Client: What makes this site hard to bind? The target is the prolyl endopeptidase from an unclassified Psychrobacter, possibly just one domain of it: MKFRYARHTNNLDTIIDFYQKIIGLEKLGGFKDHNGYDGVFLGFPDQDWHMEFTYSADKANHHPDRDDLIVFYLDIEEEIKTVIERAKQADILPITSQNPYWNENGIELTDPDGFGVILTVNSLK
My starting binder is a nanobody, and I count residues straight along each chain: EVQLQASGGGLVQAGGSLRLSCAASGRLFLNAVEAWFRQAPGKEREFVTAINWLLDSTSYTDSVKGRFTISRDNAKNTVYLEMNSLKPEDTAVYYCATTRGYAEVGNLSVSDMDYWGQGTQVTVSS

Folding the sequences together gives this model.
């Protein structure tokens, strides 16, 4: 099964910087002025999932809940630490998660559209 | 759930050094704060230092700044307290403790900690 997470944004360049330069996703491709949409694909070439972000004349109107989360499972805790260092350099500080489970098992960043992003590992001991 | 084992205490002369260890086992929490507290005879248990390894944040009580260093070996789930230039006032039972999740490392109190290890005695003679 293939998976695409698609979301509209008012700040395509800012979203790209967050997911590529902070989270560490790769830019897999994009398009410009395709039926009025600009878009980008972010992920990894060898994975069956990716994220798509789009921009158009019709603006996004997001009202994310504090529990609306994107969760990335990294391989080791040191990788999470590296992401957090990049976030700090960009003045993005972790926040306390609304769900206590994630305060124990992960660390939360806020993306430029206000959505929660959790970093965790598959094998929490 | 979390088990903490403090070790490395002993008797040392003023100006000397010791390294304390706190090995953690059981259910561990990714964003936990790990801390050292101490209790001198007849006094309340007081904050000494804390670390959040994931966030690279540390805090020290004023009386130990520049003399004590907290660090973590993530592979061994072990926290260290390097104590240098020890003074008789540092004589206490030293306790390691952890939180279940995120906490700010500054100005932690006893009530902020969720799990405690057994103490290890540090005695500094003149």
């Amino acid at each position: 099964m293939k998976f695409r997470y698609a979301r509209h944004t008012n700040n395509l360049d800012t979203i790209i910087d967050f997911y590529q330069k902070i989270i560490g996703l790769e830019k897999l491709g994009g398009f410009k002025d395709h039926n009025g949409y600009d878009g980008v694909f972010l992920g990894f070439p060898d994975q069956d999932w990716h994220m798509e972000f789009t921009y158009s004349a019709d603006k996004a109107n997001h009202h994310p809940d504090r529990d609306d989360l994107i969760v990335f499972y990294l391989d080791i805790e040191e990788e999470i630490k590296t992401v957090i260092e990049r976030a700090k350099q960009a003045d993005i500080l972790p926040i306390t998660s609304q769900n206590p489970y994630w305060n124990e098992n992960g660390i939360e960043l806020t993306d430029p559209d206000g959505f929660g992003v959790i970093l965790t590992v598959n094998s929490l001991k | 759930e979390v088990q903490l084992q403090a070790s490395g205490g002993g008797l040392v002369q003023a100006g000397g050094s010791l390294r304390l260890s706190c090995a953690a086992s059981g259910r561990l929490f990714l964003n936990a704060v790990e801390a050292w507290f101490r209790q001198a005879p007849g006094k309340e248990r007081e904050f000494v230092t804390a670390i959040n390894w994931l966030l690279d944040s540390t805090s020290y009580t004023d009386s130990v700044k520049g003399r004590f260093t907290i660090s973590r070996d993530n592979a061994k789930n072990t926290v260290y307290l390097e104590m240098n230039s020890l003074k008789p006032e540092d004589t206490a039972v030293y306790y390691c403790a952890t939180t279940r999740g995120y906490a700010e490392v500054g100005n932690l109190s006893v009530s902020d900690m969720d799990y405690w290890g057994q103490g290890t005695q540090v005695t500094v003679s003149s």

Consultant: The site mixes two chemistries. Its helices carry acids (Glu77, Glu78, Glu85, Glu104) beside lysines (Lys81, Lys88), with greasy patches between them: Ile80, Ile84, Pro94, Ile95, Ile107. A binder has to pair the charges without burying any unmatched, and still cover the grease. Every structure and every gain, loss or tie discussed here is a computed estimate, not a measurement.

Client: Quick question on CDR1: do arginine 27 to threonine and phenylalanine 29 to leucine, made together, give better predicted binding?

Consultant: No, predicted binding is far worse, so the template stays as it is. In the template, Arg27 only grazes the target's Glu104 and Asn105, while Phe29 packs against that same Glu104. With both mutations, the model finds no dependable placement for either side chain. Threonine has no positive charge to offer the nearby glutamate, which may contribute, but the pair can't be separated here.

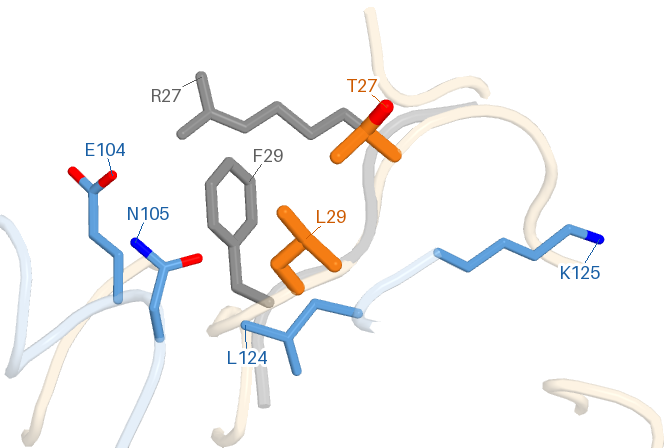
Arginine 27 to threonine and phenylalanine 29 to leucine, laid onto the earlier pose near target Glu104 and Asn105, with old side chains gray, new ones orange and target residues blue. Here and below, any dashes link polar atoms that lie close in one sampled model; the text goes by what most predictions agree on, which may be fewer bonds.

Client: Does the design with aspartate 56 to tryptophan in CDR2 and arginine 100 to tyrosine in CDR3 bind less well than the template, by prediction?

Consultant: Yes, far less well, and the template is unchanged. Asp56 forms a salt bridge with the target's Lys81, though it also sits near the like-charged Glu85. Arg100 packs on the target's Glu104 and forms a salt bridge with it. Neither replacement settles into a reliable pose. Tyr100 has no charge to pair with Glu104, a likely part of the loss, though Trp56 may share the blame.

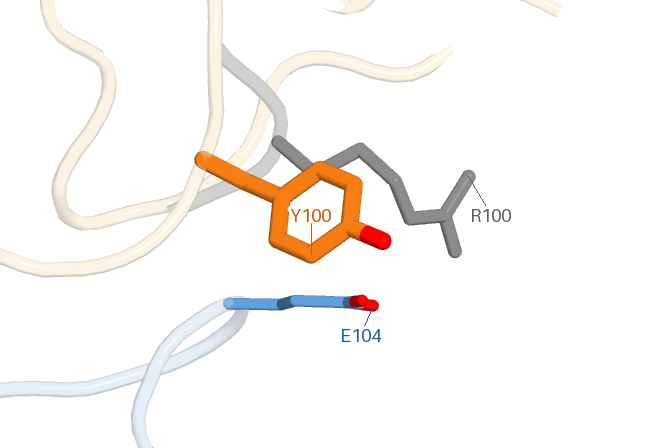
Arginine 100 to tyrosine, laid onto the earlier pose beside target Glu104.

Client: Can I order arginine 27 to asparagine, on its own, without worrying about losing binding?

Consultant: No, a large drop in binding is predicted, and the template keeps Arg27. This mutation is alone, so the loss belongs to it. Arg27 makes only light contact with the target's Glu104 and Asn105, and Asn27 has no trustworthy placement. Asparagine is neutral, so the likely cost is a positive charge close to Glu104. Even so, such slight contact doesn't fully explain so big a fall.

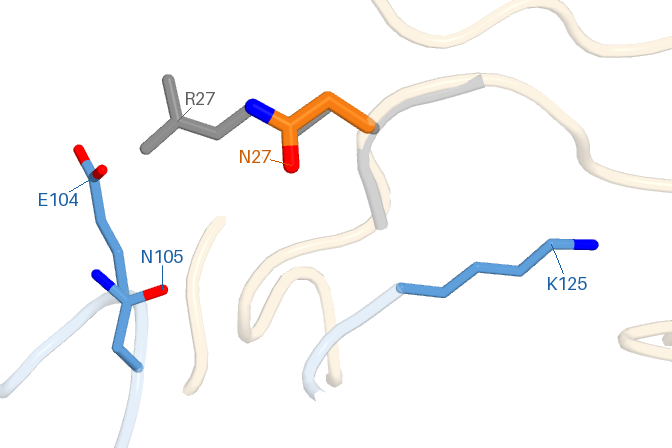
Arginine 27 to asparagine, laid onto the earlier pose near target Glu104 and Asn105.

Client: Next, three CDR3 mutations together: alanine 103 to phenylalanine, glutamate 104 to glycine and serine 109 to arginine. Are they predicted to strengthen or weaken binding?

Consultant: They are predicted to weaken it, plainly, so none is carried forward. In the template, none of these binder residues holds a lasting contact with the target, and the model can't place the replacements with confidence either. The contacts don't explain the loss, and nothing here shows which of the three matters.

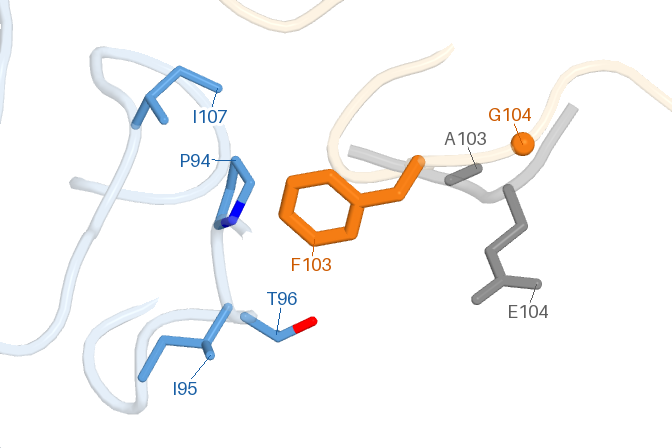
Alanine 103 to phenylalanine and glutamate 104 to glycine in the binder, near target Pro94, Ile95, Thr96 and Ile107.

Client: Do leucine 30 to phenylalanine, arginine 100 to lysine and the binder's glutamate 104 to arginine together improve predicted binding?

Consultant: Yes, predicted binding goes up, and all three join the template. Leu30, in CDR1, packs on the target's Glu77, Ile80, Asn105, Gly106 and Leu124, and shares a backbone-to-backbone hydrogen bond with Glu104. Phe30 keeps only Glu77 and Ile80. Lys100 retains both the packing and the salt bridge with the target's Glu104, as its positive charge allows. The binder's Glu104 touches nothing steadily, whereas Arg104 hydrogen-bonds to the backbone of Pro94.

Elsewhere, the side chain of Asn31 gains hydrogen bonds to the backbones of the target's Asn103 and Gly106. The new hydrogen bonds may outweigh what position 30 gives up, but no single mutation can claim the gain.

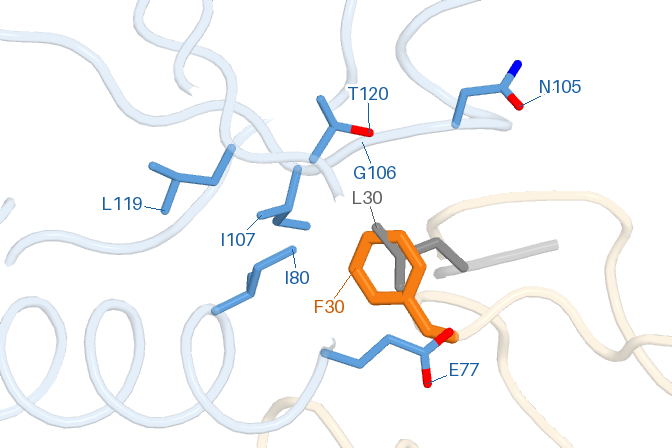
Leucine 30 to phenylalanine, near target Glu77, Ile80, Asn105 and Gly106.

Client: Does the variant with leucine 55 to isoleucine and aspartate 56 to threonine, both in CDR2, bind less well than the new template?

Consultant: No, it is predicted to bind better, and both mutations are carried forward. Leu55 packs on the target's Pro94 and makes a backbone hydrogen bond to Lys88; Ile55 packs on Ile84 instead. Asp56 has its salt bridge with Lys81 but sits close to Glu85. Thr56 hydrogen-bonds to both. Removing a negative charge from beside Glu85 probably helps, though the two mutations arrive together.

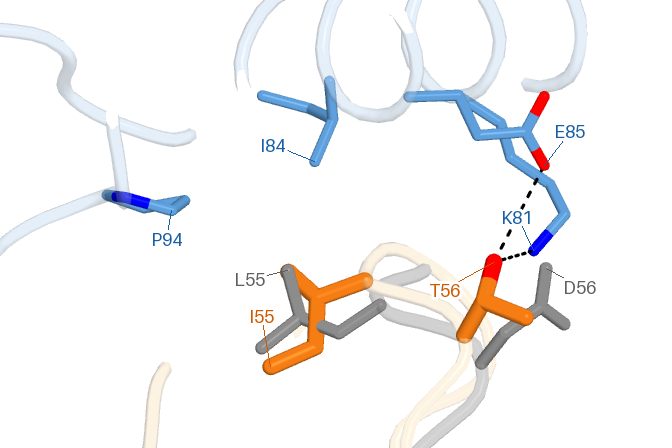
Leucine 55 to isoleucine and aspartate 56 to threonine, near target Lys81, Ile84, Glu85 and Pro94.

Client: Can I order phenylalanine 29 to isoleucine, leucine 54 to proline and tyrosine 102 to tryptophan as a set without risking binding?

Consultant: No, binding is predicted to fall sharply, and the template stands. All three positions are busy. Phe29 packs on the target's Glu104, Asn105 and Gly106; Leu54, in CDR2, on Ile80, Lys81 and Ile107; Tyr102, in CDR3, on Pro94, Ile95 and Ile107, with backbone hydrogen bonds to Asn103. None of the replacements gets a believable pose. Disturbing three contact residues at once is a plausible cause, but the loss can't be pinned on one.

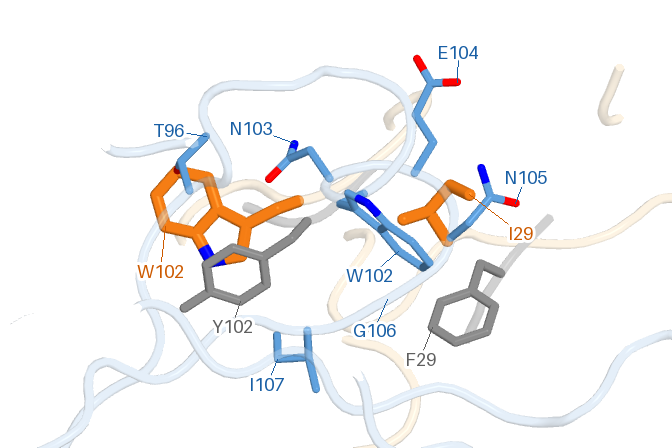
Phenylalanine 29 to isoleucine and tyrosine 102 to tryptophan, laid onto the earlier pose near target Asn103, Glu104, Gly106 and Ile107.

Client: Is glycine 106 to asparagine, in the binder's CDR3, predicted to strengthen or weaken binding?

Consultant: It is predicted to strengthen it, so Asn106 enters the template. Neither the old glycine nor the new asparagine holds a steady contact with the target. The changes appear in CDR1: Phe30 now packs on the target's Asn105 and Gly106, while Phe29 gives up those same two residues and keeps Glu104. That is a handover more than a net gain, so the contacts leave the improvement unexplained.

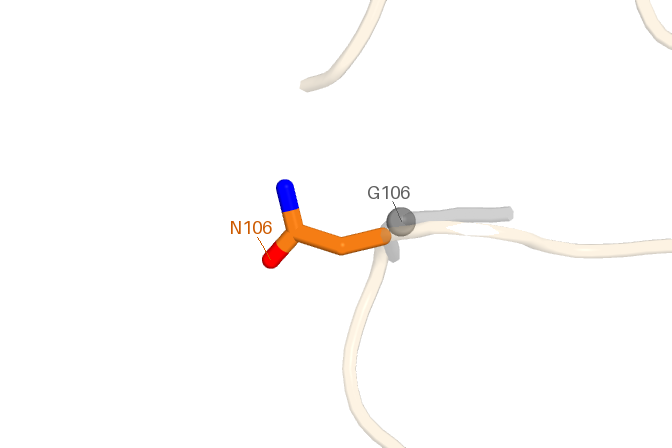
Glycine 106 to asparagine in the binder, with no target residue close enough to be drawn.

Client: Do phenylalanine 29 to histidine, glycine 101 to serine and tyrosine 102 to glutamine, as one design, raise predicted binding?

Consultant: No, predicted binding is far worse, and the template doesn't change. Phe29 packs on the target's Glu104, and Gly101 lightly brushes Asn103 and Glu104. Tyr102 covers Pro94, Ile95, Thr96 and Ile107 while its backbone bonds to Asn103. No replacement has a secure placement. Glutamine is polar and lacks a ring, so it is probably a poor cover for that greasy patch, but the other two mutations may matter as well.

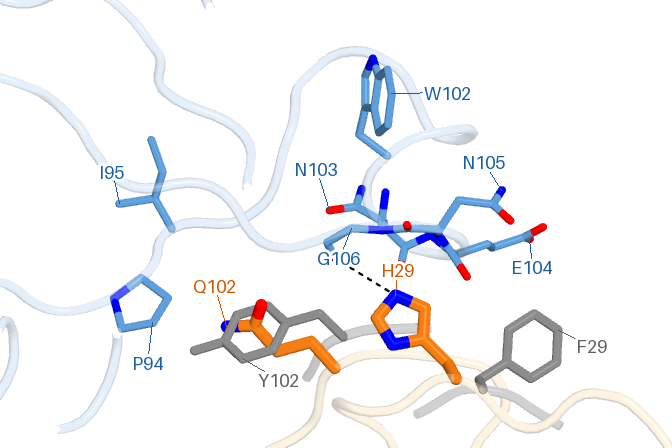
Phenylalanine 29 to histidine and tyrosine 102 to glutamine, near target Pro94, Ile95, Asn103 and Glu104.

Client: Does the design with phenylalanine 29 to glutamine and tyrosine 102 to proline bind less well than the template, by prediction?

Consultant: Yes, much less well, so neither is kept. The template contacts at stake are Phe29 against the target's Glu104, and Tyr102 over Pro94, Ile95, Thr96 and Ile107, plus its backbone hydrogen bonds to Asn103. Both new residues are left without a firm pose. Each mutation removes an aromatic ring from the interface, which likely hurts, though the two losses can't be weighed separately.

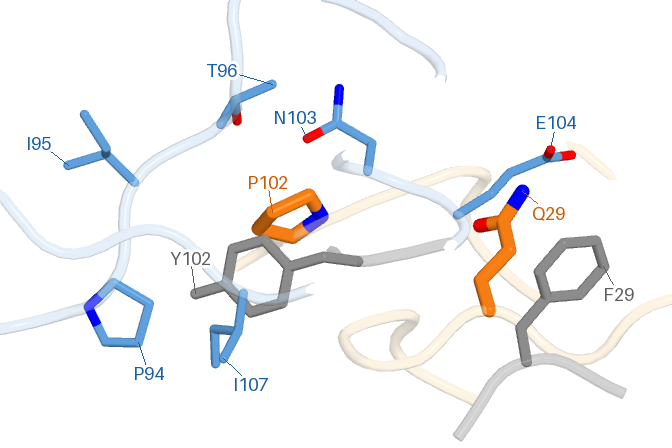
Phenylalanine 29 to glutamine and tyrosine 102 to proline, near target Pro94, Ile95, Glu104 and Ile107.

Client: Can I order phenylalanine 30 to leucine with glycine 101 to proline and expect binding to hold?

Consultant: No, a large loss is predicted, and the template keeps Phe30 and Gly101. Phe30 packs on the target's Glu77, Ile80, Asn105 and Gly106; Leu30 reaches only Glu77 and Gly106, perhaps because it is smaller. Pro101 packs on Asn103, and Asn74, in the framework, gains a hydrogen bond to Glu77. Against that, Asn31 loses its hydrogen bonds to the backbones of Asn103 and Gly106, and Lys100 no longer packs on Glu104. Which mutation drives this remains open.

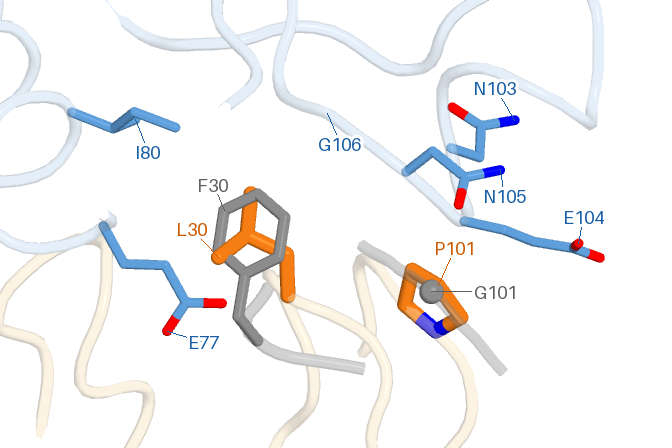
Phenylalanine 30 to leucine and glycine 101 to proline, near target Glu77, Ile80, Asn103 and Gly106.

Client: Is asparagine 31 to arginine, by itself, predicted to strengthen or weaken binding?

Consultant: It is predicted to weaken it severely, so Asn31 stays. This CDR1 side chain hydrogen-bonds to the backbones of the target's Asn103 and Gly106. Arg31 has no well-defined position to replace those bonds. Arginine is much larger, so it may simply not fit where asparagine does.

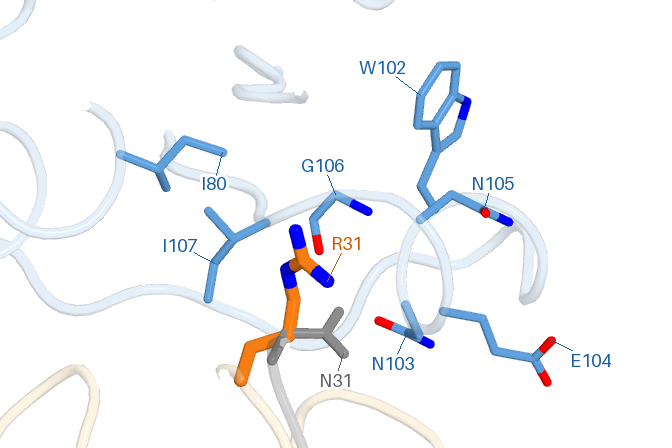
Asparagine 31 to arginine, near target Asn103, Glu104, Asn105 and Gly106.

Client: Does glycine 101 to serine alone make the predicted binding better?

Consultant: No, it becomes far worse, and the template keeps glycine. Here the mutation stands alone. Ser101 actually packs on the target's Asn103 and Glu104, where Gly101 hardly reaches them. The price is next door: Tyr102 loses a backbone hydrogen bond to Asn103. The added side chain, small as it is, probably disturbs that neighbor.

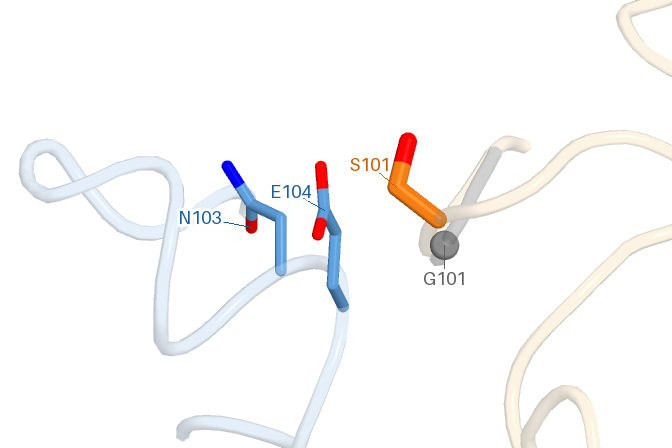
Glycine 101 to serine, near target Asn103 and Glu104.

Client: Does the isoleucine 55 to threonine variant bind less well than the template, by prediction?

Consultant: Yes, far less well, so Ile55 remains. Ile55 packs on the target's Ile84. Thr55 packs on Pro94 instead and makes a backbone hydrogen bond to Lys88. Meanwhile Thr56 loses its hydrogen bonds to Lys81 and Glu85, and its backbone bond to Lys88. Threonine is more polar than isoleucine, so it is likely a weaker partner for Ile84.

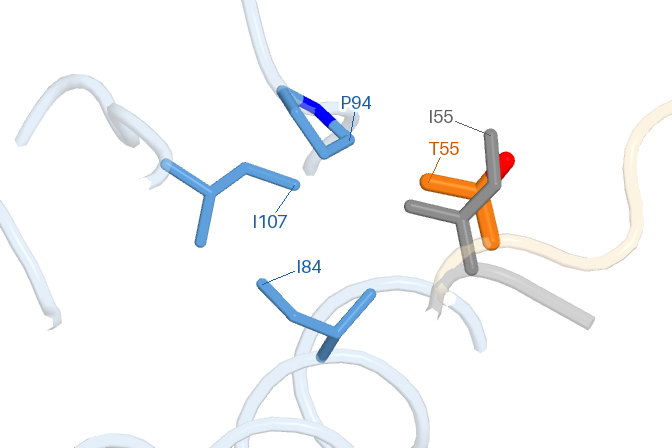
Isoleucine 55 to threonine, near target Ile84, Pro94 and Ile107.

Client: Can I order leucine 54 to isoleucine together with lysine 100 to asparagine without losing binding?

Consultant: No, binding is predicted to drop steeply, and the template is retained. Ile54 packs on the same target residues as Leu54: Ile80, Lys81 and Ile107. Lys100 packs on the target's Glu104 and holds a salt bridge with it, while Asn100 scarcely meets it. Asparagine has no charge, so the lost salt bridge is the likelier cause, but a contribution from position 54 isn't excluded.

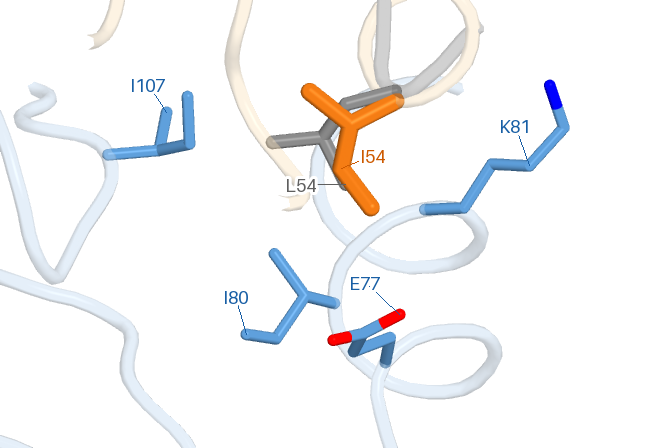
Leucine 54 to isoleucine, near target Ile80, Lys81 and Ile107.

Client: Are isoleucine 55 to asparagine, serine 57 to arginine and tyrosine 102 to phenylalanine, combined, predicted to strengthen or weaken binding?

Consultant: They are predicted to weaken it greatly, and none is adopted. Ile55 packs on the target's Ile84, Ser57 barely meets Lys88, and Tyr102 covers Pro94, Ile95, Thr96 and Ile107 besides its backbone bonds to Asn103. All three new side chains lack a dependable pose. Arg57 would bring positive charge toward Lys88, one possible problem among three inseparable changes.

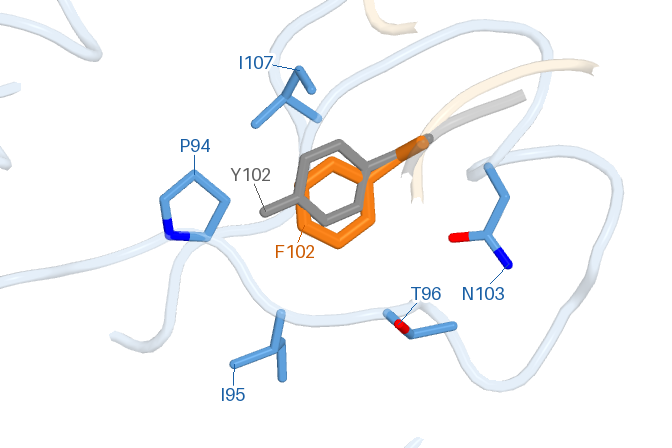
Tyrosine 102 to phenylalanine, near target Pro94, Ile95, Asn103 and Ile107.

Client: Which design is best overall, then?

Consultant: The one completed by glycine 106 to asparagine, predicted to bind far better than the start. It also carries Phe30, Ile55, Thr56, Lys100 and Arg104: EVQLQASGGGLVQAGGSLRLSCAASGRLFFNAVEAWFRQAPGKEREFVTAINWLITSTSYTDSVKGRFTISRDNAKNTVYLEMNSLKPEDTAVYYCATTKGYARVNNLSVSDMDYWGQGTQVTVSS

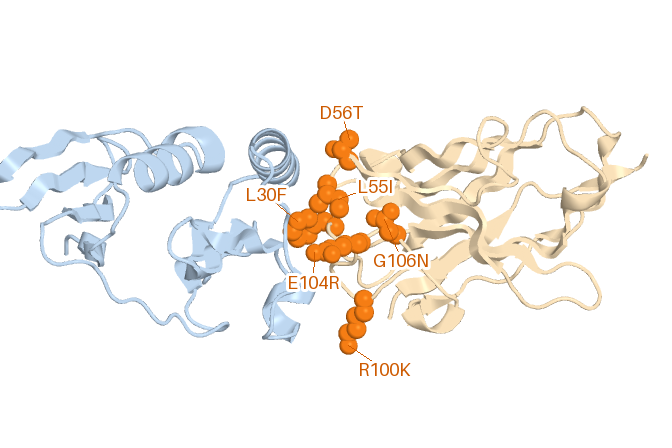
The whole final complex, with the target pale blue, the binder pale orange and the side chains that differ from the start as orange spheres.

Client: So what does this target want from a binder?

Consultant: The predictions favor positive charge facing the target's Glu104. In the final model, Arg27 and Lys100 both form salt bridges with it. Neutral replacements at either position go with large predicted losses, though only asparagine 27 is tested alone.

They favor hydrophobic cover too: Leu54 on Ile80 and Ile107, Ile55 on Ile84, and aromatic Tyr102 over Pro94, Ile95 and Ile107. Threonine 55 fails alone; the evidence at 54 and 102 comes only from combinations. The same doubt applies to keeping Phe29 and Phe30. Trp53 packs on Glu77, Glu78 and Lys81 but is never varied.

Keep Asn31 for its hydrogen bonds to the target's backbone, and Gly101, where even serine is costly. At position 56, a neutral hydrogen-bonding threonine looks better suited than aspartate between Lys81 and Glu85, although it arrives with Ile55. Asn106 helps for reasons the contacts don't show.

Avoid removing the positive charges near Glu104, putting polar side chains against the isoleucines, or adding bulk at 31 or 101. And treat all of this as prediction: whether the design really binds is unknown.